Side-chain swaps in a nanobody against a Chloroflexota ester cyclase

The nanobody covered a largely nonpolar surface of a Chloroflexota ester cyclase, made up of two helical segments and the loops around them. All structures and binding effects described here were computed, and none were measured.

Target sequence: MNPEHNKAVVRRFYEALDANNADALAELVTADWENVDSALPPLRGPEGARALVASLKTAFPDYATTINLLVAEGDRVASYMTHTGTHTGPFSGLPATGKQATITASAIFTLRDGKISQNKVIFDAVGLFRQLGVIPA

Starting nanobody: QVQLVESGGGLVQAGGTLKLSCAASGSGFFILEMAWYRQAPGKQRELVASINIFDYKEYADSVKGRFTISKDNAENTLYLRMNSLKPEDTAVYYCKARLIRSAAASDYWGQGTQVTVSS

Residues are numbered sequentially along each chain, not by an antibody scheme. Every swap was in the binder, and each mutant was built on and compared with the best design so far, called the working design.

Mutant 1. Phe30Val + Phe54Tyr + Arg98Tyr altered all three binding loops, or CDRs. Phe30 had rested on target Leu94, Phe129 and Val134, Phe54 on target Leu40, Leu43, Leu52 and Ser55, and Arg98 had grazed target Ser38 and Ala39. Predicted binding improved greatly, and this became the working design. Val30 gave up only Leu94, Tyr54 added target Ala51, and Tyr98 hydrogen-bonded to the Ala39 backbone. Binder Asn52 and Asp55 also gained hydrogen bonds. These polar anchors may have helped, but no single swap could be credited.

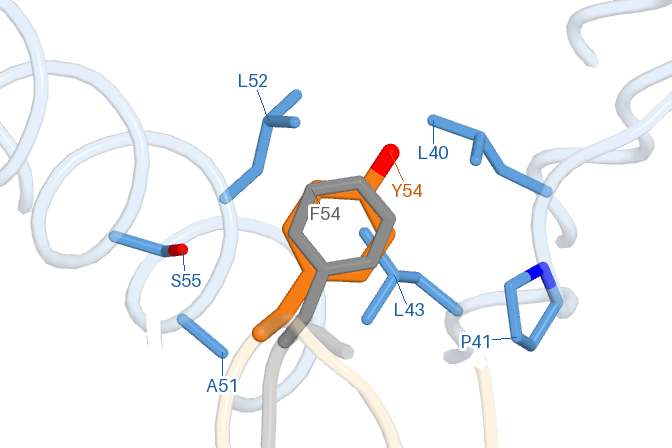
Phe54Tyr near target Leu40, Leu43, Ala51, Leu52 and Ser55, with the old side chain gray, the new one orange and target residues blue. Each close-up shows one of several predicted models, with close polar atoms joined by dashes; a bond that most other predictions lack is treated as absent in the text.

Mutant 2. Gly28Asn + Val30Ala + Leu32Tyr + Asn52Tyr replaced a glycine at the rim, two residues lying against target Phe129, and the asparagine bonded to the backbone of target Pro42. Leu32 also touched target Leu40 and Pro41. The interface was predicted to bind far worse, and no reliable bound structure emerged. Two bulky tyrosines may have crowded the area around Pro41.

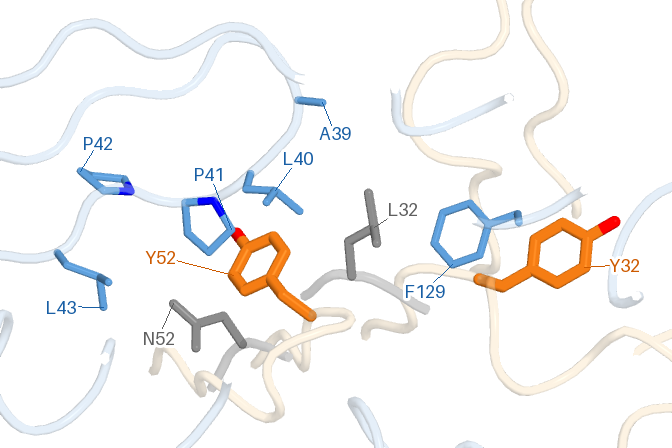
Asn52Tyr and Leu32Tyr near target Leu40, Pro41, Pro42 and Phe129.

Mutant 3. Asn52Lys + Asp55Trp + Tyr98Gly + Ile100Leu changed the hydrogen-bond partners of target Pro42, Ser92 and Ala39, along with an isoleucine touching target Ala125, Val126, Phe129 and Ile135. The modelled interaction was much weaker than that of the working design. Its geometry was uncertain, but removing several polar anchors together was a plausible cause.

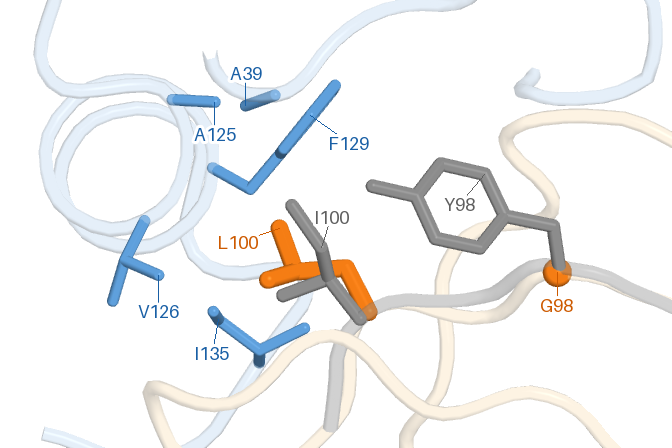
Ile100Leu and Tyr98Gly, overlaid on the working design's pose, near target Ala39, Val126, Phe129 and Ile135.

Mutant 4. In Asp55Gln + Tyr56Arg + Ala103Trp, Asp55 had bonded to target Ser92 and Ala103 had brushed target Val126. Tyr56 had lain along target Leu43, Arg44, Glu47, Gly48 and Ala51, bonding to the Arg44 backbone. The nanobody ended up a far weaker predicted binder. Its pose shifted, Gln55 made no lasting contact, and Arg56 sat near Arg44, where like charges probably repelled. Trp103 reached target Val126, Arg130, Ile135 and Pro136, evidently without making up the loss.

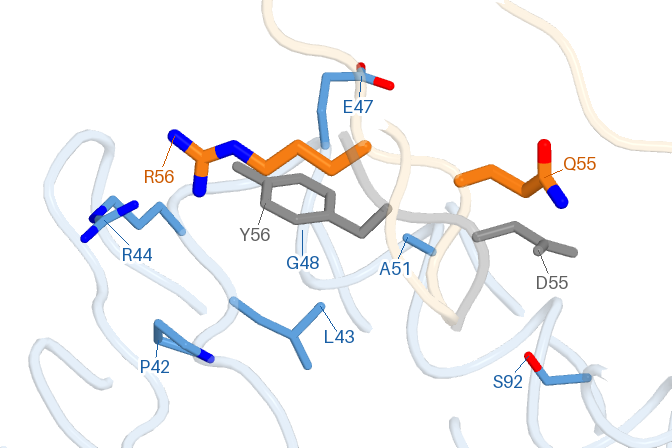
Tyr56Arg and Asp55Gln near target Arg44, Glu47, Gly48 and Ser92.

Mutant 5. Ser102Gly + Ala103Ser + Ala105Phe fell within CDR3. The Ser102 backbone had bonded to target Arg130, Ala103 had just reached target Val126, and Ala105 had no stable partner. The models indicated a gain in affinity, and all three swaps were carried forward. Phe105 settled against target Ala39, Ala125 and Val126, and Ser103 against Val126, while Gly102 only skimmed the surface. Covering nonpolar surface with the new ring may have outweighed the lost Arg130 bond.

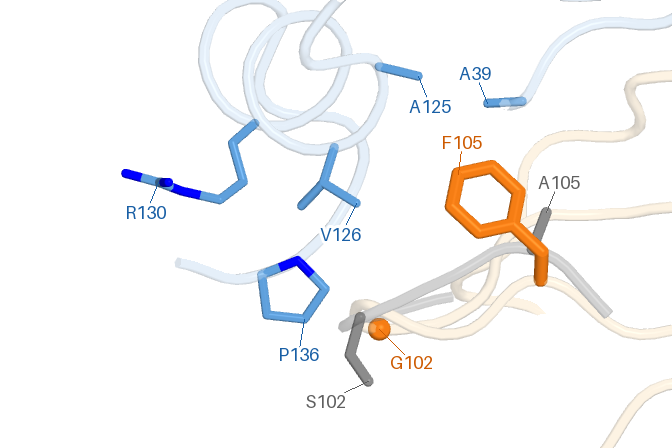
Ala105Phe and Ser102Gly near target Ala39, Ala125, Val126 and Arg130.

Mutant 6. Leu32Tyr + Ile53Val + Asp55Glu + Ser103Thr involved Leu32 on target Leu40, Pro41 and Phe129, Ile53 on target Phe91 and Phe129, Asp55 on target Ser92, and Ser103 on target Val126. Predicted binding worsened sharply, with no dependable placement of the binder. Leu32Tyr, shared with mutant 2, was the least conservative swap and may have overfilled a space suited to leucine.

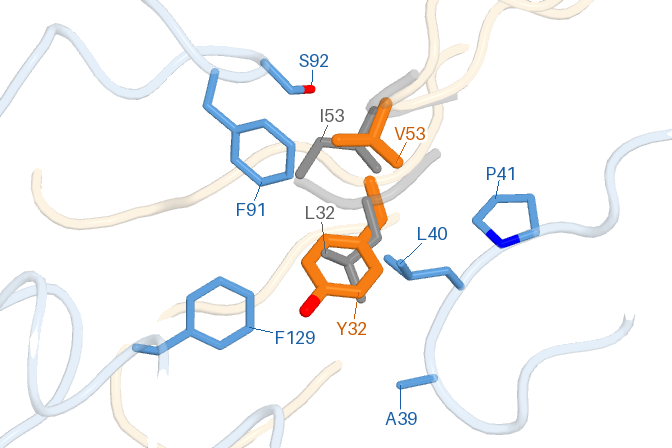
Leu32Tyr and Ile53Val near target Leu40, Pro41, Phe91 and Phe129.

Mutant 7. In Gly28Ile + Phe29Ser + Asp55Glu + Lys57Ile, only Asp55 had a definite contact, its bond to target Ser92. Gly28 had grazed target Ile135, and the other two lacked steady partners. The interface was computed to bind better, and the mutant became the working design. Ser29 bonded to the backbone of target Val134, and the longer Glu55 both bonded to Ser92 and lay against it. These contacts may explain the gain, since neither new isoleucine engaged the target consistently.

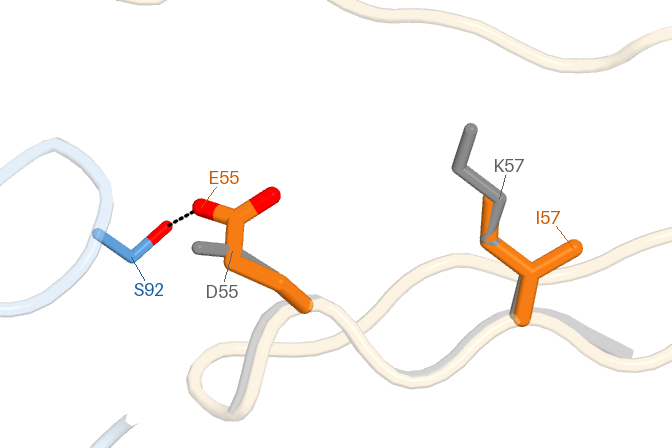
Asp55Glu and Lys57Ile, shown with target Ser92.

Mutant 8. Ser29Phe + Ile53Trp + Ile100Met replaced the serine bonded to target Val134 and the isoleucines touching target Phe91 and Phe129, respectively. The predicted interaction was much weaker than the working design's. Met100 kept Phe129, and Trp53 spread over target Leu40, Phe91, Ser92, Phe123 and Phe129. However, Phe29 lost the Val134 bond, binder Glu55 left Ser92, and binder Tyr54 left Leu40. The large indole may have gained its contacts at its neighbors' expense.

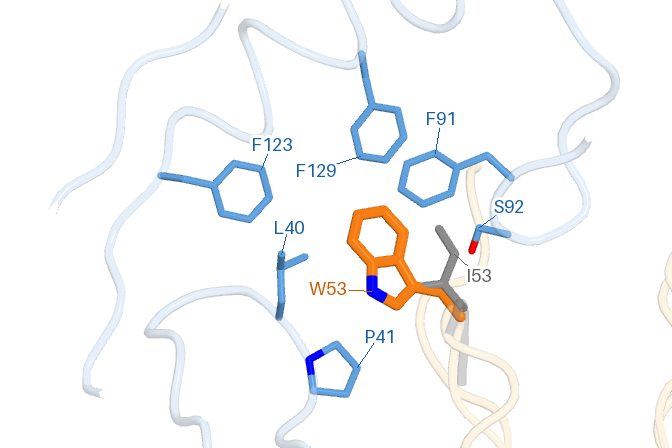
Ile53Trp near target Leu40, Phe91, Ser92, Phe123 and Phe129.

Mutant 9. Asn52Val + Glu55Trp + Gly102Val + Ser103Leu put nonpolar side chains in place of the partners of target Pro42 and Ser92, and of two small residues skimming target Ile135. The result was a much poorer binder in the models, without a trustworthy pose. As in mutant 3, positions 52 and 55 had changed together, suggesting that their original polar groups mattered.

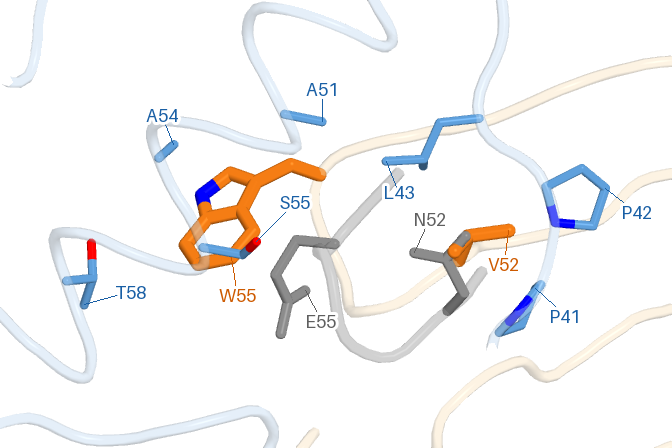
Asn52Val and Glu55Trp near target Pro41, Pro42, Leu43 and Ser55.

Mutant 10. Ile53Leu + Tyr54Glu + Tyr56Arg altered CDR2, where Ile53 met target Phe91, Tyr54 lay among target Leu40, Leu43 and Leu52, and Tyr56 ran alongside target Arg44. A large loss in affinity was predicted, and the binding mode was unresolved. The earlier pose would have placed a carboxylate among leucines and one arginine beside another, both probably costly.

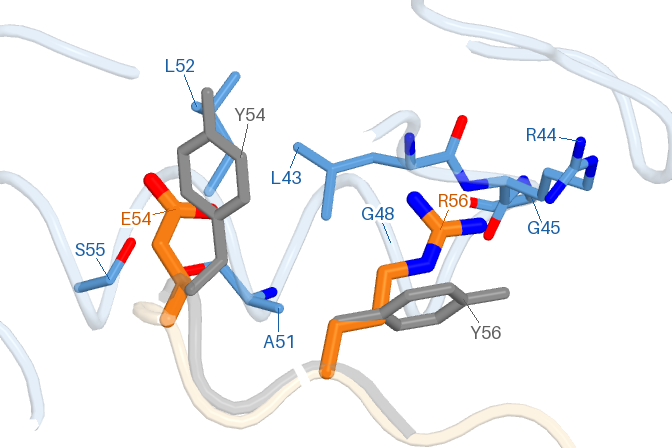
Tyr54Glu and Tyr56Arg, overlaid on the working design's pose, near target Leu43, Arg44, Leu52 and Ser55.

Mutant 11. Ser29Phe + Glu33Phe + Glu58Tyr + Tyr98Phe introduced aromatics where Ser29 and Tyr98 had bonded to the target backbone, Glu33 had touched target Pro41, and Glu58 had formed a salt bridge with target Arg44. Modelled binding worsened greatly. Phe33 and Phe98 still touched target Pro41 and Ala39, respectively, but both backbone bonds disappeared and Tyr58 hardly reached Arg44. Binder Asn52 and Glu55 also lost their hydrogen bonds. Nonpolar contact apparently could not replace this polar network.

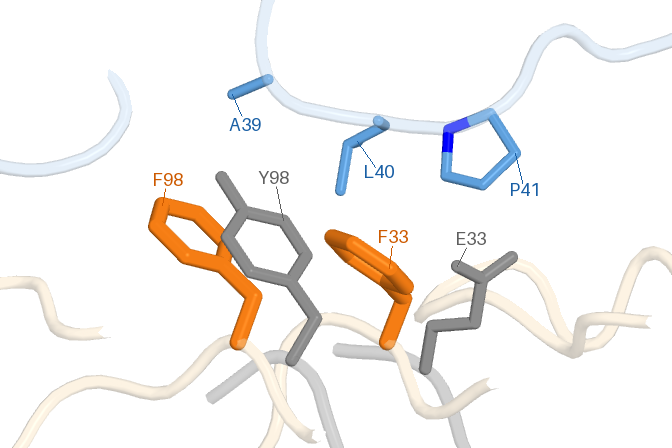
Tyr98Phe and Glu33Phe near target Ala39, Leu40 and Pro41.

Mutant 12. Ile53Val + Gly102Thr + Ser103Thr changed the contact with target Phe91 and two residues at the rim near target Ile135. The interface was predicted to bind worse. Val53 retained Phe91 and both threonines stayed peripheral, while binder Val30 lost target Val134. These small differences did not clearly explain the decline.

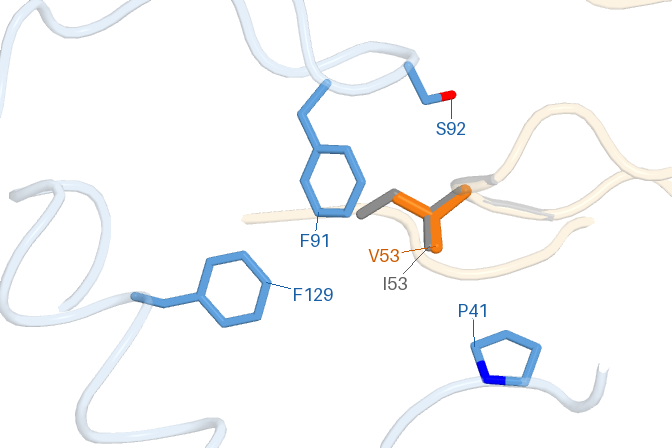
Ile53Val near target Pro41, Phe91, Ser92 and Phe129.

Mutant 13. In Asn52Asp + Gly102His + Phe105Leu, Asn52 had touched target Pro41 and bonded to the Pro42 backbone, Gly102 had skirted target Ile135 and Pro136, and Phe105 had covered target Ala125 and Val126. The computed interaction was far weaker than the working design's, with no credible bound arrangement. Aspartate cannot donate a hydrogen bond to a proline carbonyl as asparagine can, and leucine offers less surface than phenylalanine. Either could have contributed.

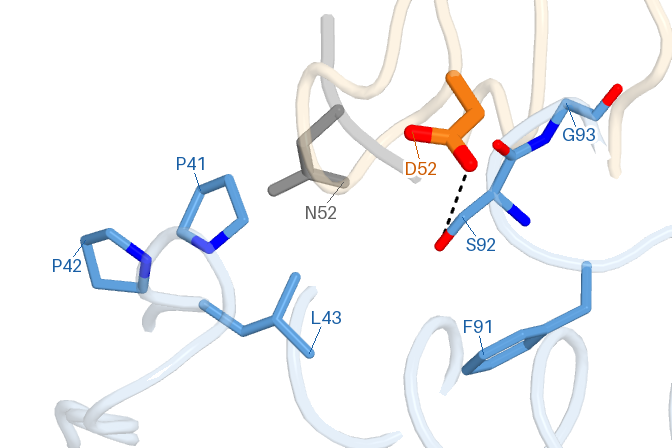
Asn52Asp near target Pro41, Pro42, Leu43 and Ser92.

Mutant 14. Val30Arg + Tyr56Glu + Gly102Leu replaced the valine on target Phe129 and Val134, the tyrosine spanning target Leu43 to Ala51, and the rim glycine. The nanobody became a much weaker predicted binder and could not be placed with confidence. Arg30 brought charge to a nonpolar patch. Mutants with either charge at position 56 had now fared badly, suggesting that the ring's broad contact mattered, although other swaps always came with them.

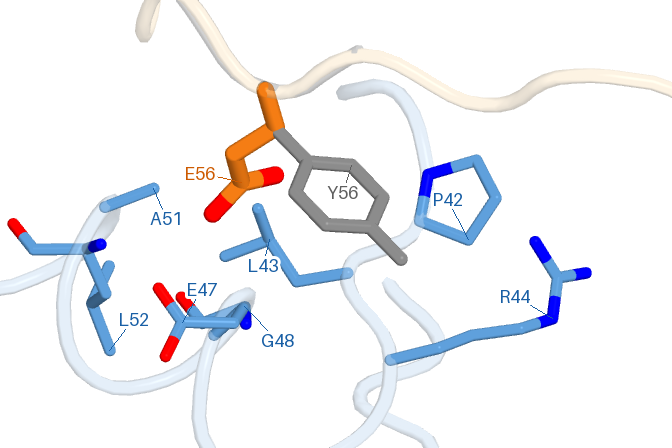
Tyr56Glu, overlaid on the working design's pose, near target Leu43, Arg44, Glu47 and Ala51.

Mutant 15. Leu32Gly + Ile53Tyr + Tyr54Lys + Tyr98Ile changed residues that together covered target Ala39, Leu40, Pro41, Leu43, Leu52, Phe91 and Phe129. The prediction was a large loss in affinity, with the pose left uncertain. Glycine probably left a gap, and isoleucine lacked a hydroxyl to bond with Ala39. Lysine at position 54, like glutamate earlier, would have put a charge among the target's leucines.

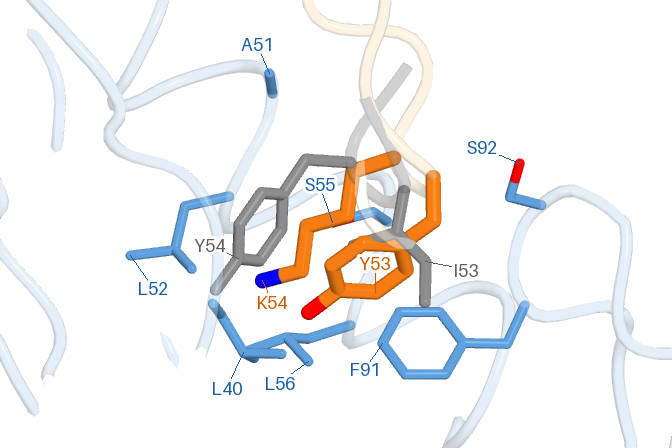
Tyr54Lys and Ile53Tyr, overlaid on the working design's pose, near target Leu40, Leu52, Ser55 and Phe91.

The best design was mutant 7, which also carried the swaps of mutants 1 and 5. Its interface was modelled with confidence, and it was predicted to bind far better than the starting nanobody.

Final sequence: QVQLVESGGGLVQAGGTLKLSCAASGSISVILEMAWYRQAPGKQRELVASINIYEYIEYADSVKGRFTISKDNAENTLYLRMNSLKPEDTAVYYCKAYLIRGSAFSDYWGQGTQVTVSS

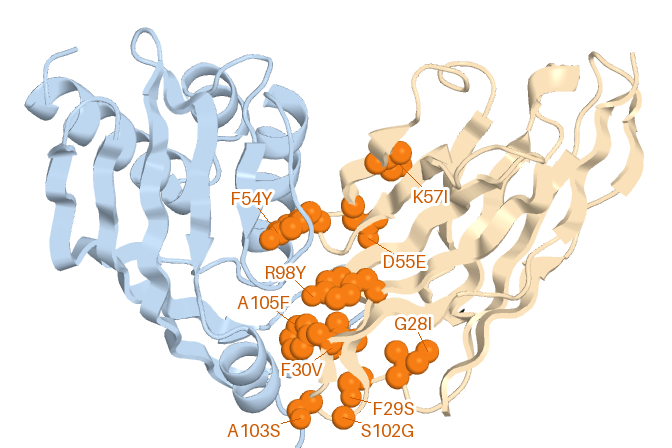
The whole final complex, with the target pale blue, the binder pale orange and side chains that differ from the start as orange spheres.

Because swaps always came in groups, preferences at single positions remained inferences. The predictions favored aromatic rings at binder Tyr54 among target Leu40, Leu43 and Leu52, at Tyr56 along target Leu43 to Ala51, and at Phe105 over target Ala125 and Val126. They favored medium-sized aliphatic side chains at binder Val30, Leu32, Ile53 and Ile100, around target Phe91 and Phe129.

The favored polar pairs, binder residue first, were Ser29 with Val134, Asn52 with Pro42, and Tyr98 with Ala39, all through the target's backbone, together with Glu55 and framework Lys71 with Ser92, and Glu58 with Arg44. The predictions argued against charge at binder positions 30, 54 and 56, larger rings at 32 and 53, anything bigger than glycine at 102, and trading hydrogen bonds for nonpolar bulk.